Engineer: A tryptophan near the end of the target's chain stands out at this site. What are we working with?

Analyst: The target is a tail fiber protein from Roseomonas genomospecies 6, possibly just one domain, and the binder is an 83-residue minibinder. Every structure and binding effect here is predicted by computation, not measured in a laboratory.

Engineer: The target sequence is: MHELMGMVKLFALEFAPSGWLPCDGRKLDVKTYEALFQVLGTTYGGDGKDNFALPDLRSKQPGPSARYCIFADTGGSTEWAAR

The starting binder is: SEKERDKLIDEIVELAKENAEKIIKERPEYAQAAKDSLEMTKKLAEKLKKNKIPKKLVKQIYDVYKEAFEEGDYGVFFMLALN

Here is the predicted structure of the unmutated complex.
């Protein structure tokens, strides 16, 4: 699987796999998630200085055992994200 | 060229449409998730064209969609900070 920053997948799991975060609208620290911030900005909220928000896709999950997660691995490829 | 980029963007939508049709037929428990993912992919396509996203980046997104659908993933799409 070739993962890119900002990719969202539906997982039939009770937890987000390593490197992924649930799309639950949470605020993330810009300094910690710089690459994801370059992709999302403040589209889903946050002040764009200290924090930004993930999309909240919980209303779209097909059941209690499936959830959308966004790829946020800070150790991922930086070449495409550096655009 | 912009024509080549836009054609590739259209191909992403066609891949997503074909995958959604397959899922709706073969895995009805995921039919709504497939429809939702297709709709989000169409919105992504509009944003990629509007914001003149470079062909190289569009190709990376295309490759992610193609690989994910070959593996049978049901809810793959990107969230981008685009106007």
């Amino acid at each position: 699987m070739h993962e890119l920053m900002g990719m969202v997948k539906l997982f039939a799991l009770e937890f987000a796999p390593s490197g992924w975060l649930p799309c639950d609208g949470r605020k993330l620290d810009v300094k910690t998630y710089e690459a994801l911030f370059q992709v999302l900005g403040t589209t889903y909220g946050g002040d764009g200085k200290d924090n930004f928000a993930l999309p909240d896709l919980r209303s779209k999950q097909p059941g209690p055992s499936a959830r959308y997660c966004i790829f946020a691995d800070t150790g991922g490829s930086t070449e495409w994200a550096a655009r | 060229s912009e024509k080549e980029r836009d054609k590739l963007i259209d191909e992403i939508v066609e891949l997503a449409k074909e995958n959604a049709e397959k899922i709706i037929k073969e895995r009805p428990e995921y039919a709504q998730a497939a429809k939702d993912s297709l709709e989000m992919t169409k919105k992504l396509a509009e944003k990629l064209k509007k914001n003149k996203i470079p062909k190289k980046l569009v190709k990376q997104i295309y490759d992610v969609y193609k690989e994910a659908f070959e593996e049978g993933d049901y809810g793959v799409f990107f969230m981008l900070a685009l106007n």

How do they meet?

Analyst: A short binder strand and its flanking loops pair with the target's backbone at Gly6, Val8 and Leu10. The binder's third helix reaches that tryptophan, Trp80.

Engineer: The first step mutates the binder's strand: glutamine in place of Val76 and threonine in place of Phe78. What happens?

Analyst: It ranks lower, with no reliable pose. Val76 only grazes the target, but Phe78 rests against the target's Leu4 and Met7, greasy side chains that a small polar threonine probably covers poorly. The start remains the working design.

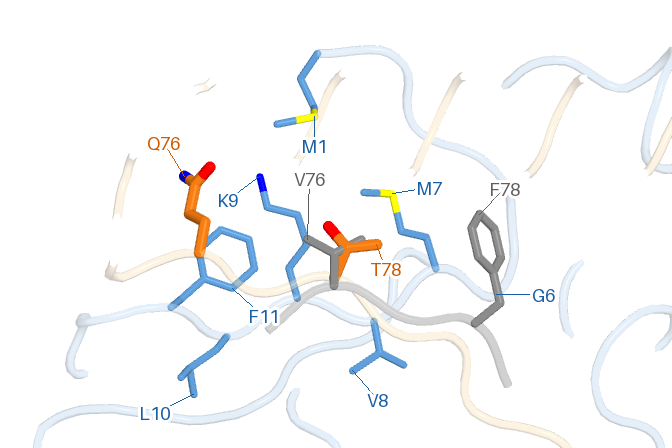
Binder Gln76 and Thr78, overlaid on the earlier pose near target Met7, Val8 and Lys9, with old side chains gray, new ones orange and target residues blue. Throughout, dashed lines are the polar contacts of just the one model drawn; only those that persist from model to model count as bonds in the text.

Engineer: What about lysine in place of Asn51 and Ala81, alanine in place of Gly75 and leucine in place of Met79?

Analyst: Together they are predicted to boost binding and become the working design. Loop positions 75, 79 and 81 keep their backbone hydrogen bonds. Leu79 still fits against the target's Val8, Tyr44 and Pro55 but loses Leu57, while Lys81 adds packing on the target's Val39. Lys51 makes no lasting contact. No single mutation can take the credit.

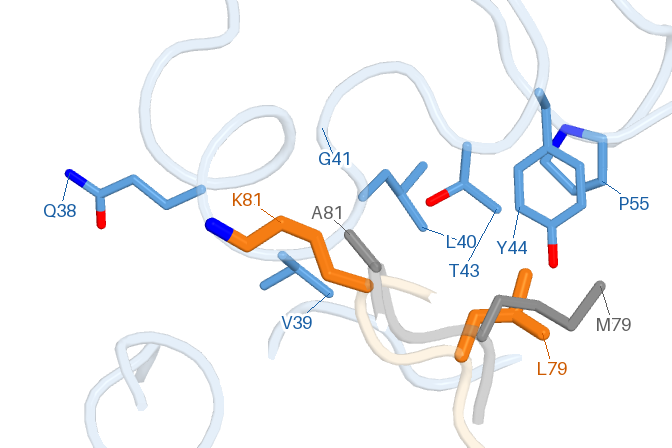
Binder Leu79 and Lys81 near target Val39, Leu40, Tyr44 and Pro55.

Engineer: And lysine in place of Ala33, arginine in place of Leu44 and Ile61, and glutamine in place of Lys81?

Analyst: That ranks far lower, and the pose becomes uncertain. In the binder's helices, Ile61 leans on the target's Trp80 and Leu44 brushes it, so charges there may spoil a hydrophobic seat.

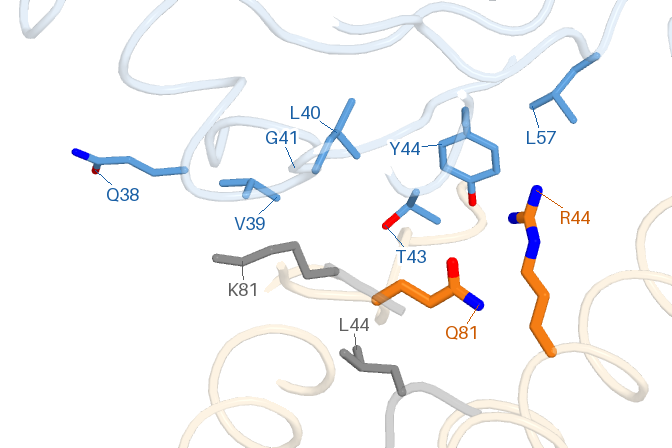
Binder Gln81 and Arg44, with target Val39, Leu40 and Tyr44.

Engineer: Phenylalanine in place of Ala33, with glycine in place of Ile61?

Analyst: The pair is predicted to diminish binding sharply, leaving no dependable pose. Glycine removes the side chain meeting the target's Trp80 and may loosen the helix. Phenylalanine may also crowd the target's Leu10 and Tyr68, which alanine just reaches.

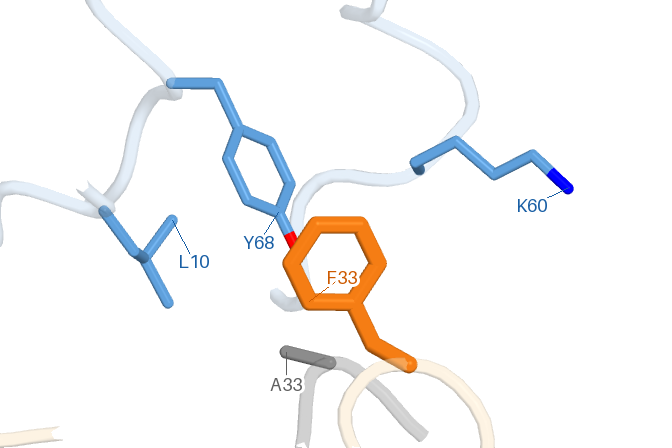
Binder Phe33, overlaid on the earlier pose near target Leu10, Lys60 and Tyr68.

Engineer: Isoleucine in place of Lys51, tyrosine in place of Ala68, methionine in place of Ala75 and histidine in place of Leu79?

Analyst: Far lower in rank, with no trustworthy placement. Polar histidine seems ill suited to the hydrophobic patch around the target's Val8, and either enlarged alanine could obstruct the fit.

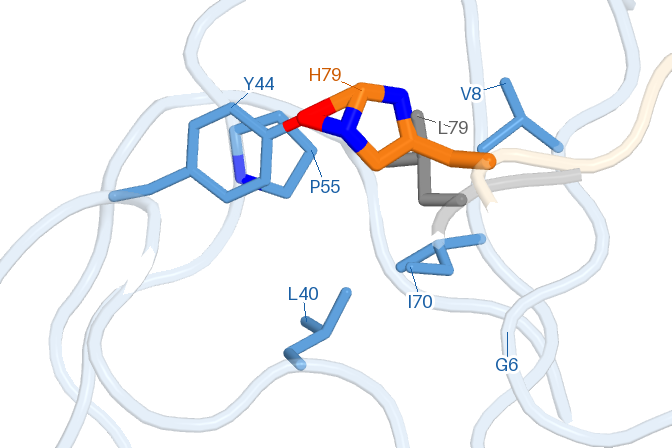
Binder His79 near target Val8, Tyr44, Pro55 and Ile70.

Engineer: Phenylalanine in place of Leu80, alone?

Analyst: It is predicted to boost binding greatly and joins the working design. Leucine touches the target's Trp80 and Ala81. Phenylalanine keeps only Trp80, while the binder's Phe78 gains the target's Gly6. A flat aromatic ring plausibly matches the tryptophan better.

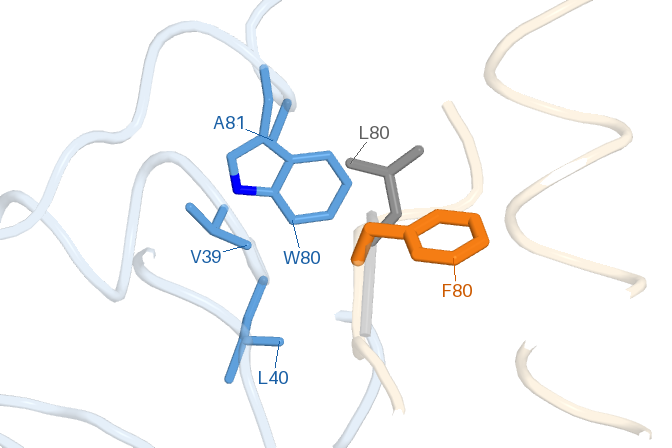
Binder Phe80 near target Val39, Trp80 and Ala81.

Engineer: Tyrosine in place of Ile53 and leucine in place of Phe77?

Analyst: This step ranks much lower. Tyr53, in a loop, adds a hydrogen bond to the target's Trp80 backbone, and Leu77 retains the target's Val8 and Tyr68. The binder's Leu44 and Phe78 lose some packing, but the contacts hardly explain so large a drop.

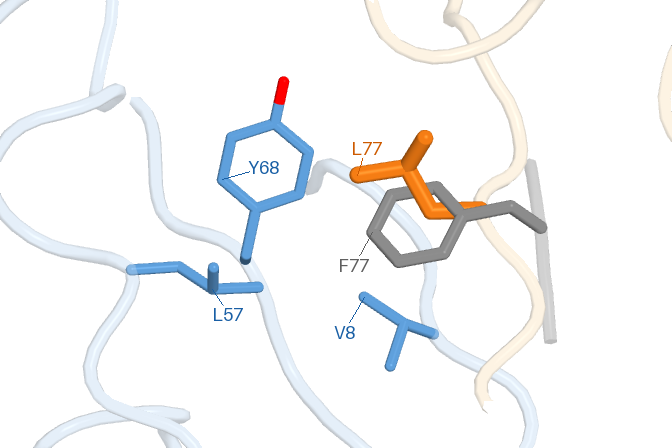
Binder Leu77 near target Val8, Leu57 and Tyr68.

Engineer: Leucine in place of Tyr74 and valine in place of Phe80?

Analyst: They are predicted to diminish binding. Leu74 packs more closely on the target's Leu10, and Val80 reaches the target's Val39 and Trp80. Losing the ring at 80 may outweigh those gains.

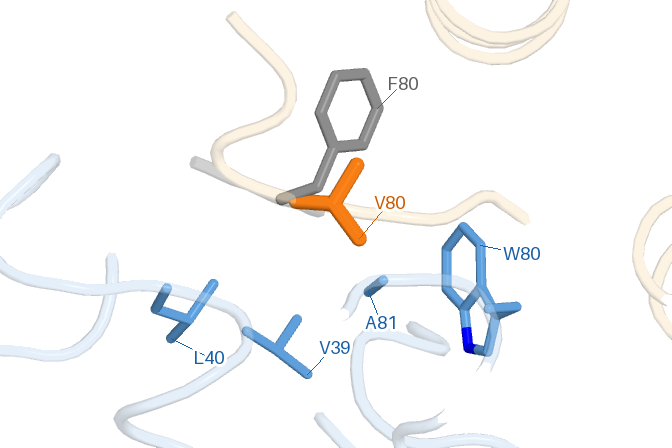
Binder Val80 near target Val39 and Trp80.

Engineer: Leucine in place of Val64 and proline in place of Lys81?

Analyst: The variant ranks far lower. Leu64, on the third helix, trades the target's His2 for Met1 and Glu3. Proline has no backbone NH to donate, and position 81 loses its hydrogen bond to the target's Val39, a likely cost.

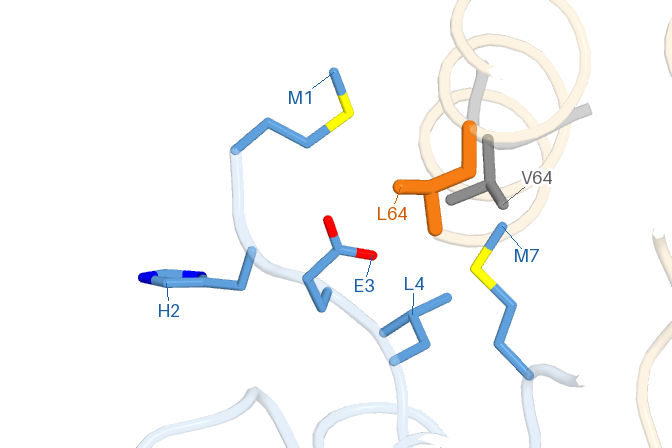
Binder Leu64 near target Met1, Glu3, Leu4 and Met7.

Engineer: Serine in place of Ala33 and arginine in place of Leu57?

Analyst: These helix mutations are predicted to diminish binding steeply. Ser33 gains a hydrogen bond to the target's Tyr68, and Arg57 gains one to the backbone of the target's Glu79, where leucine only packs. But Arg57 also nears the target's Arg83, and the like charges may repel.

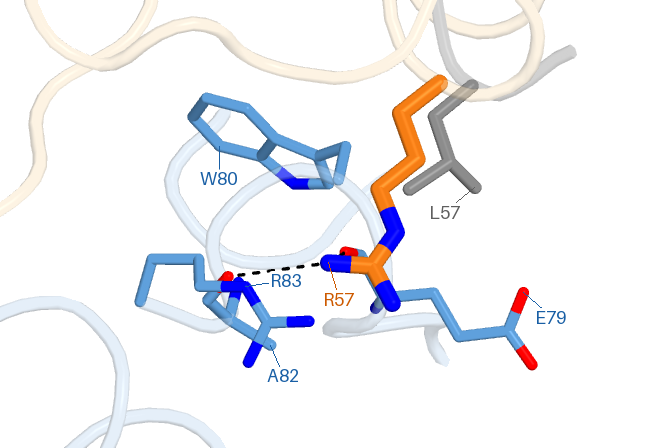
Binder Arg57 near target Glu79, Trp80 and Arg83.

Engineer: Just arginine in place of Ala75?

Analyst: Much lower in rank, with no convincing pose. Ala75 bonds backbone to backbone with the target's Leu10, and that close approach probably leaves little room for a long, charged side chain.

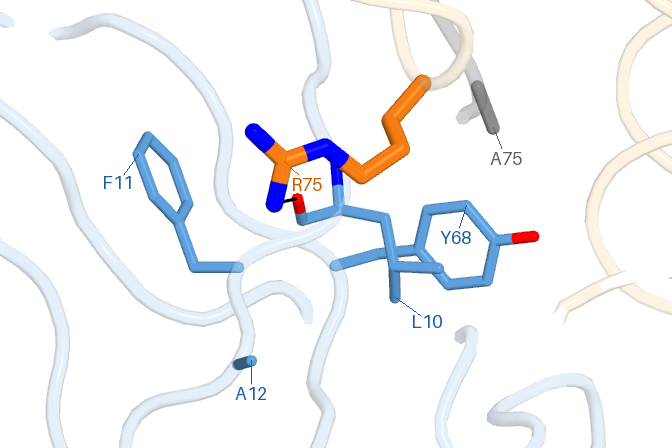
Binder Arg75 near target Leu10, Phe11 and Tyr68.

Engineer: Valine in place of Ile53, phenylalanine in place of Leu57, and leucine in place of Val76 and Lys81?

Analyst: The set ranks far lower. Phe57 and Leu76 gain packing, but Val53 loses the target's Arg83, and Leu81 loses the bond to the target's Val39. The binder's Leu79 also leaves the target's Tyr44, suggesting that the loop shifts unfavorably.

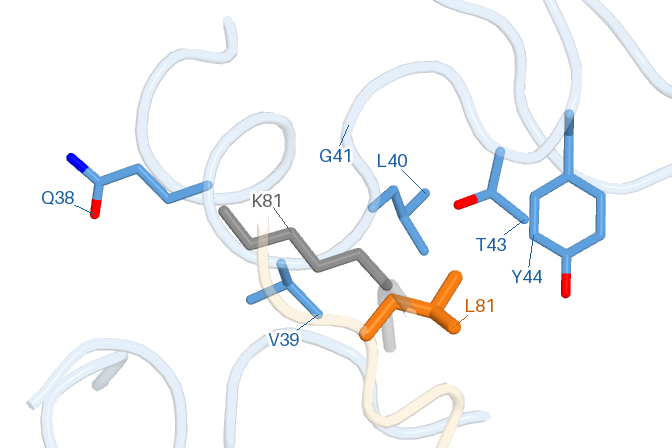
Binder Leu81 near target Val39, Leu40 and Tyr44.

Engineer: Serine in place of Lys56 and aspartate in place of Leu82?

Analyst: This ranks higher and becomes the working design. The contacts do not say why: neither new residue touches the target steadily, and the binder's Ile53 and Pro54 lose the target's Arg83. Leu82 only skims the target's Thr43, so a polar residue may suit that loop position.

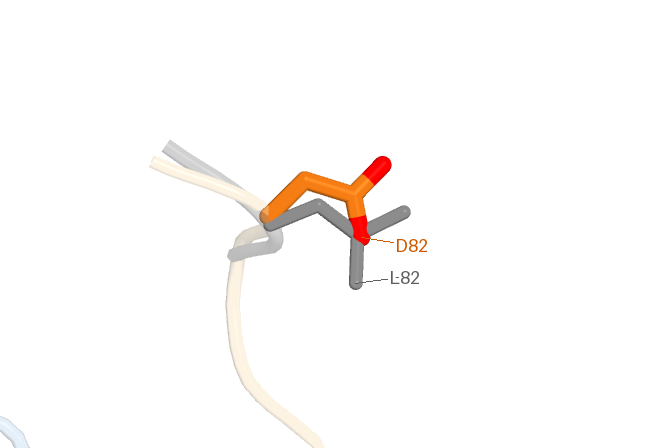
Binder Asp82, with no target residue close enough to draw.

Engineer: Arginine in place of Lys47, glycine in place of Ala68, glutamate in place of Asp73 and proline in place of Ala75?

Analyst: They are predicted to diminish binding. Glu73 keeps the salt bridge to the target's Lys9, and Arg47 bonds to the backbone of the target's Ala81. Pro75, however, forfeits the hydrogen bond to the target's Leu10, which may decide it.

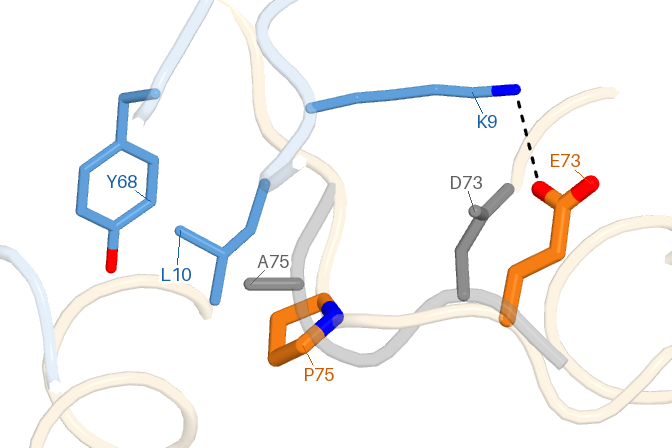
Binder Pro75 and Glu73 near target Lys9, Leu10 and Tyr68.

Engineer: Asparagine in place of Arg27 and leucine in place of Asp36?

Analyst: The pair is predicted to boost binding, so both enter the working design. Position 27 stays out of steady contact. On the second helix, Asp36 merely brushes the target's Lys60, whereas Leu36 packs on it and on Tyr68. That hydrophobic cover may help, as may the binder's Lys51 and Ile53 settling on the target's Arg83.

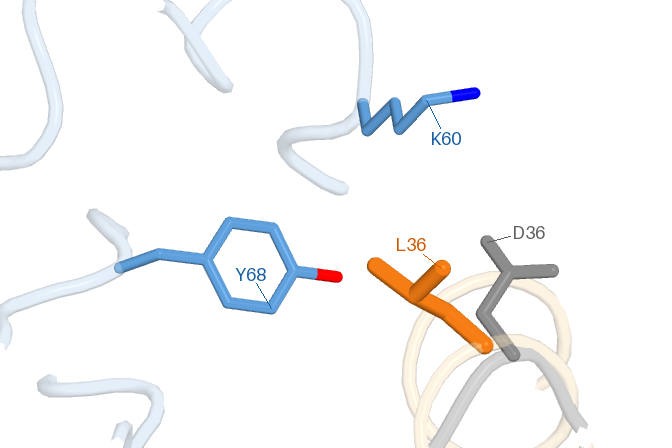
Binder Leu36 near target Lys60 and Tyr68.

Engineer: Proline in place of Lys81, by itself?

Analyst: It ranks lower. Lys81 hydrogen bonds to the backbones of the target's Gln38 and Val39 and packs on Val39 and Leu40. Proline gives up both bonds and most of the packing, which likely explains the loss.

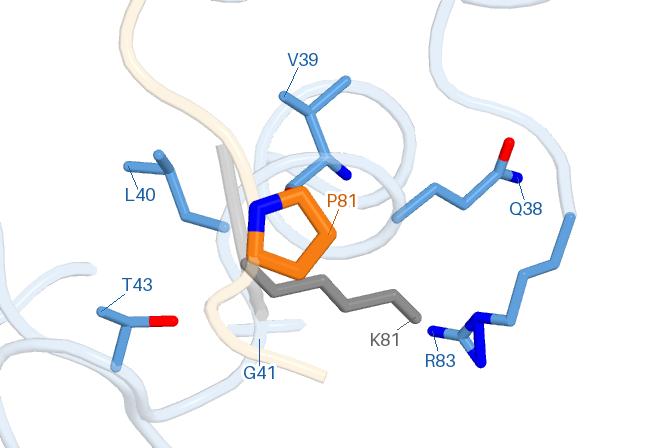
Binder Pro81 near target Gln38, Val39 and Thr43.

Engineer: Which design comes out best?

Analyst: The working design with Asn27, Leu36, Lys51, Ser56, Ala75, Leu79, Phe80, Lys81 and Asp82. It ranks far higher than the start, with a confidently predicted interface.

Its sequence is: SEKERDKLIDEIVELAKENAEKIIKENPEYAQAAKLSLEMTKKLAEKLKKKKIPKSLVKQIYDVYKEAFEEGDYAVFFLFKDN

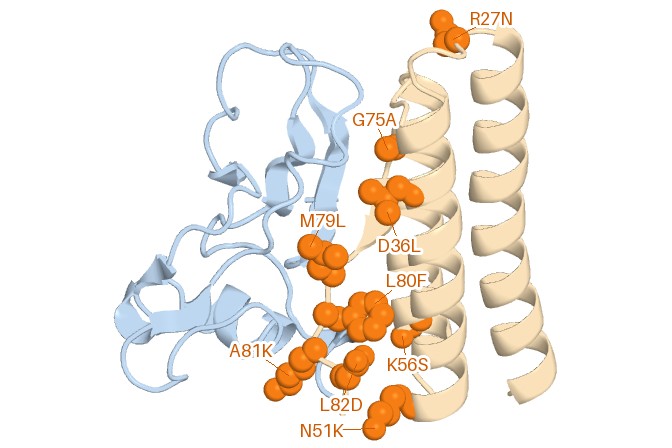
The final complex, with the target pale blue, the binder pale orange and side chains that differ from the start as orange spheres.

Engineer: What does this target want from a binder?

Analyst: The predictions favor backbone pairing from binder positions 75, 77, 79 and 81 to the target's Leu10, Val8, Gly6 and Val39, with a small residue at 75 and aromatics at 77 and 78. They favor an aromatic at 80 against the target's Trp80, flanked by hydrophobic residues at 44 and 61. Leucines suit 36 and 79, and an acid at 73 meets the target's Lys9. Most of these preferences come from grouped mutations, so phenylalanine at 80 is the best-supported gain. The predictions argue against proline at 75 or 81, bulk at 75, and positive charge at 44, 57 or 61, around the tryptophan.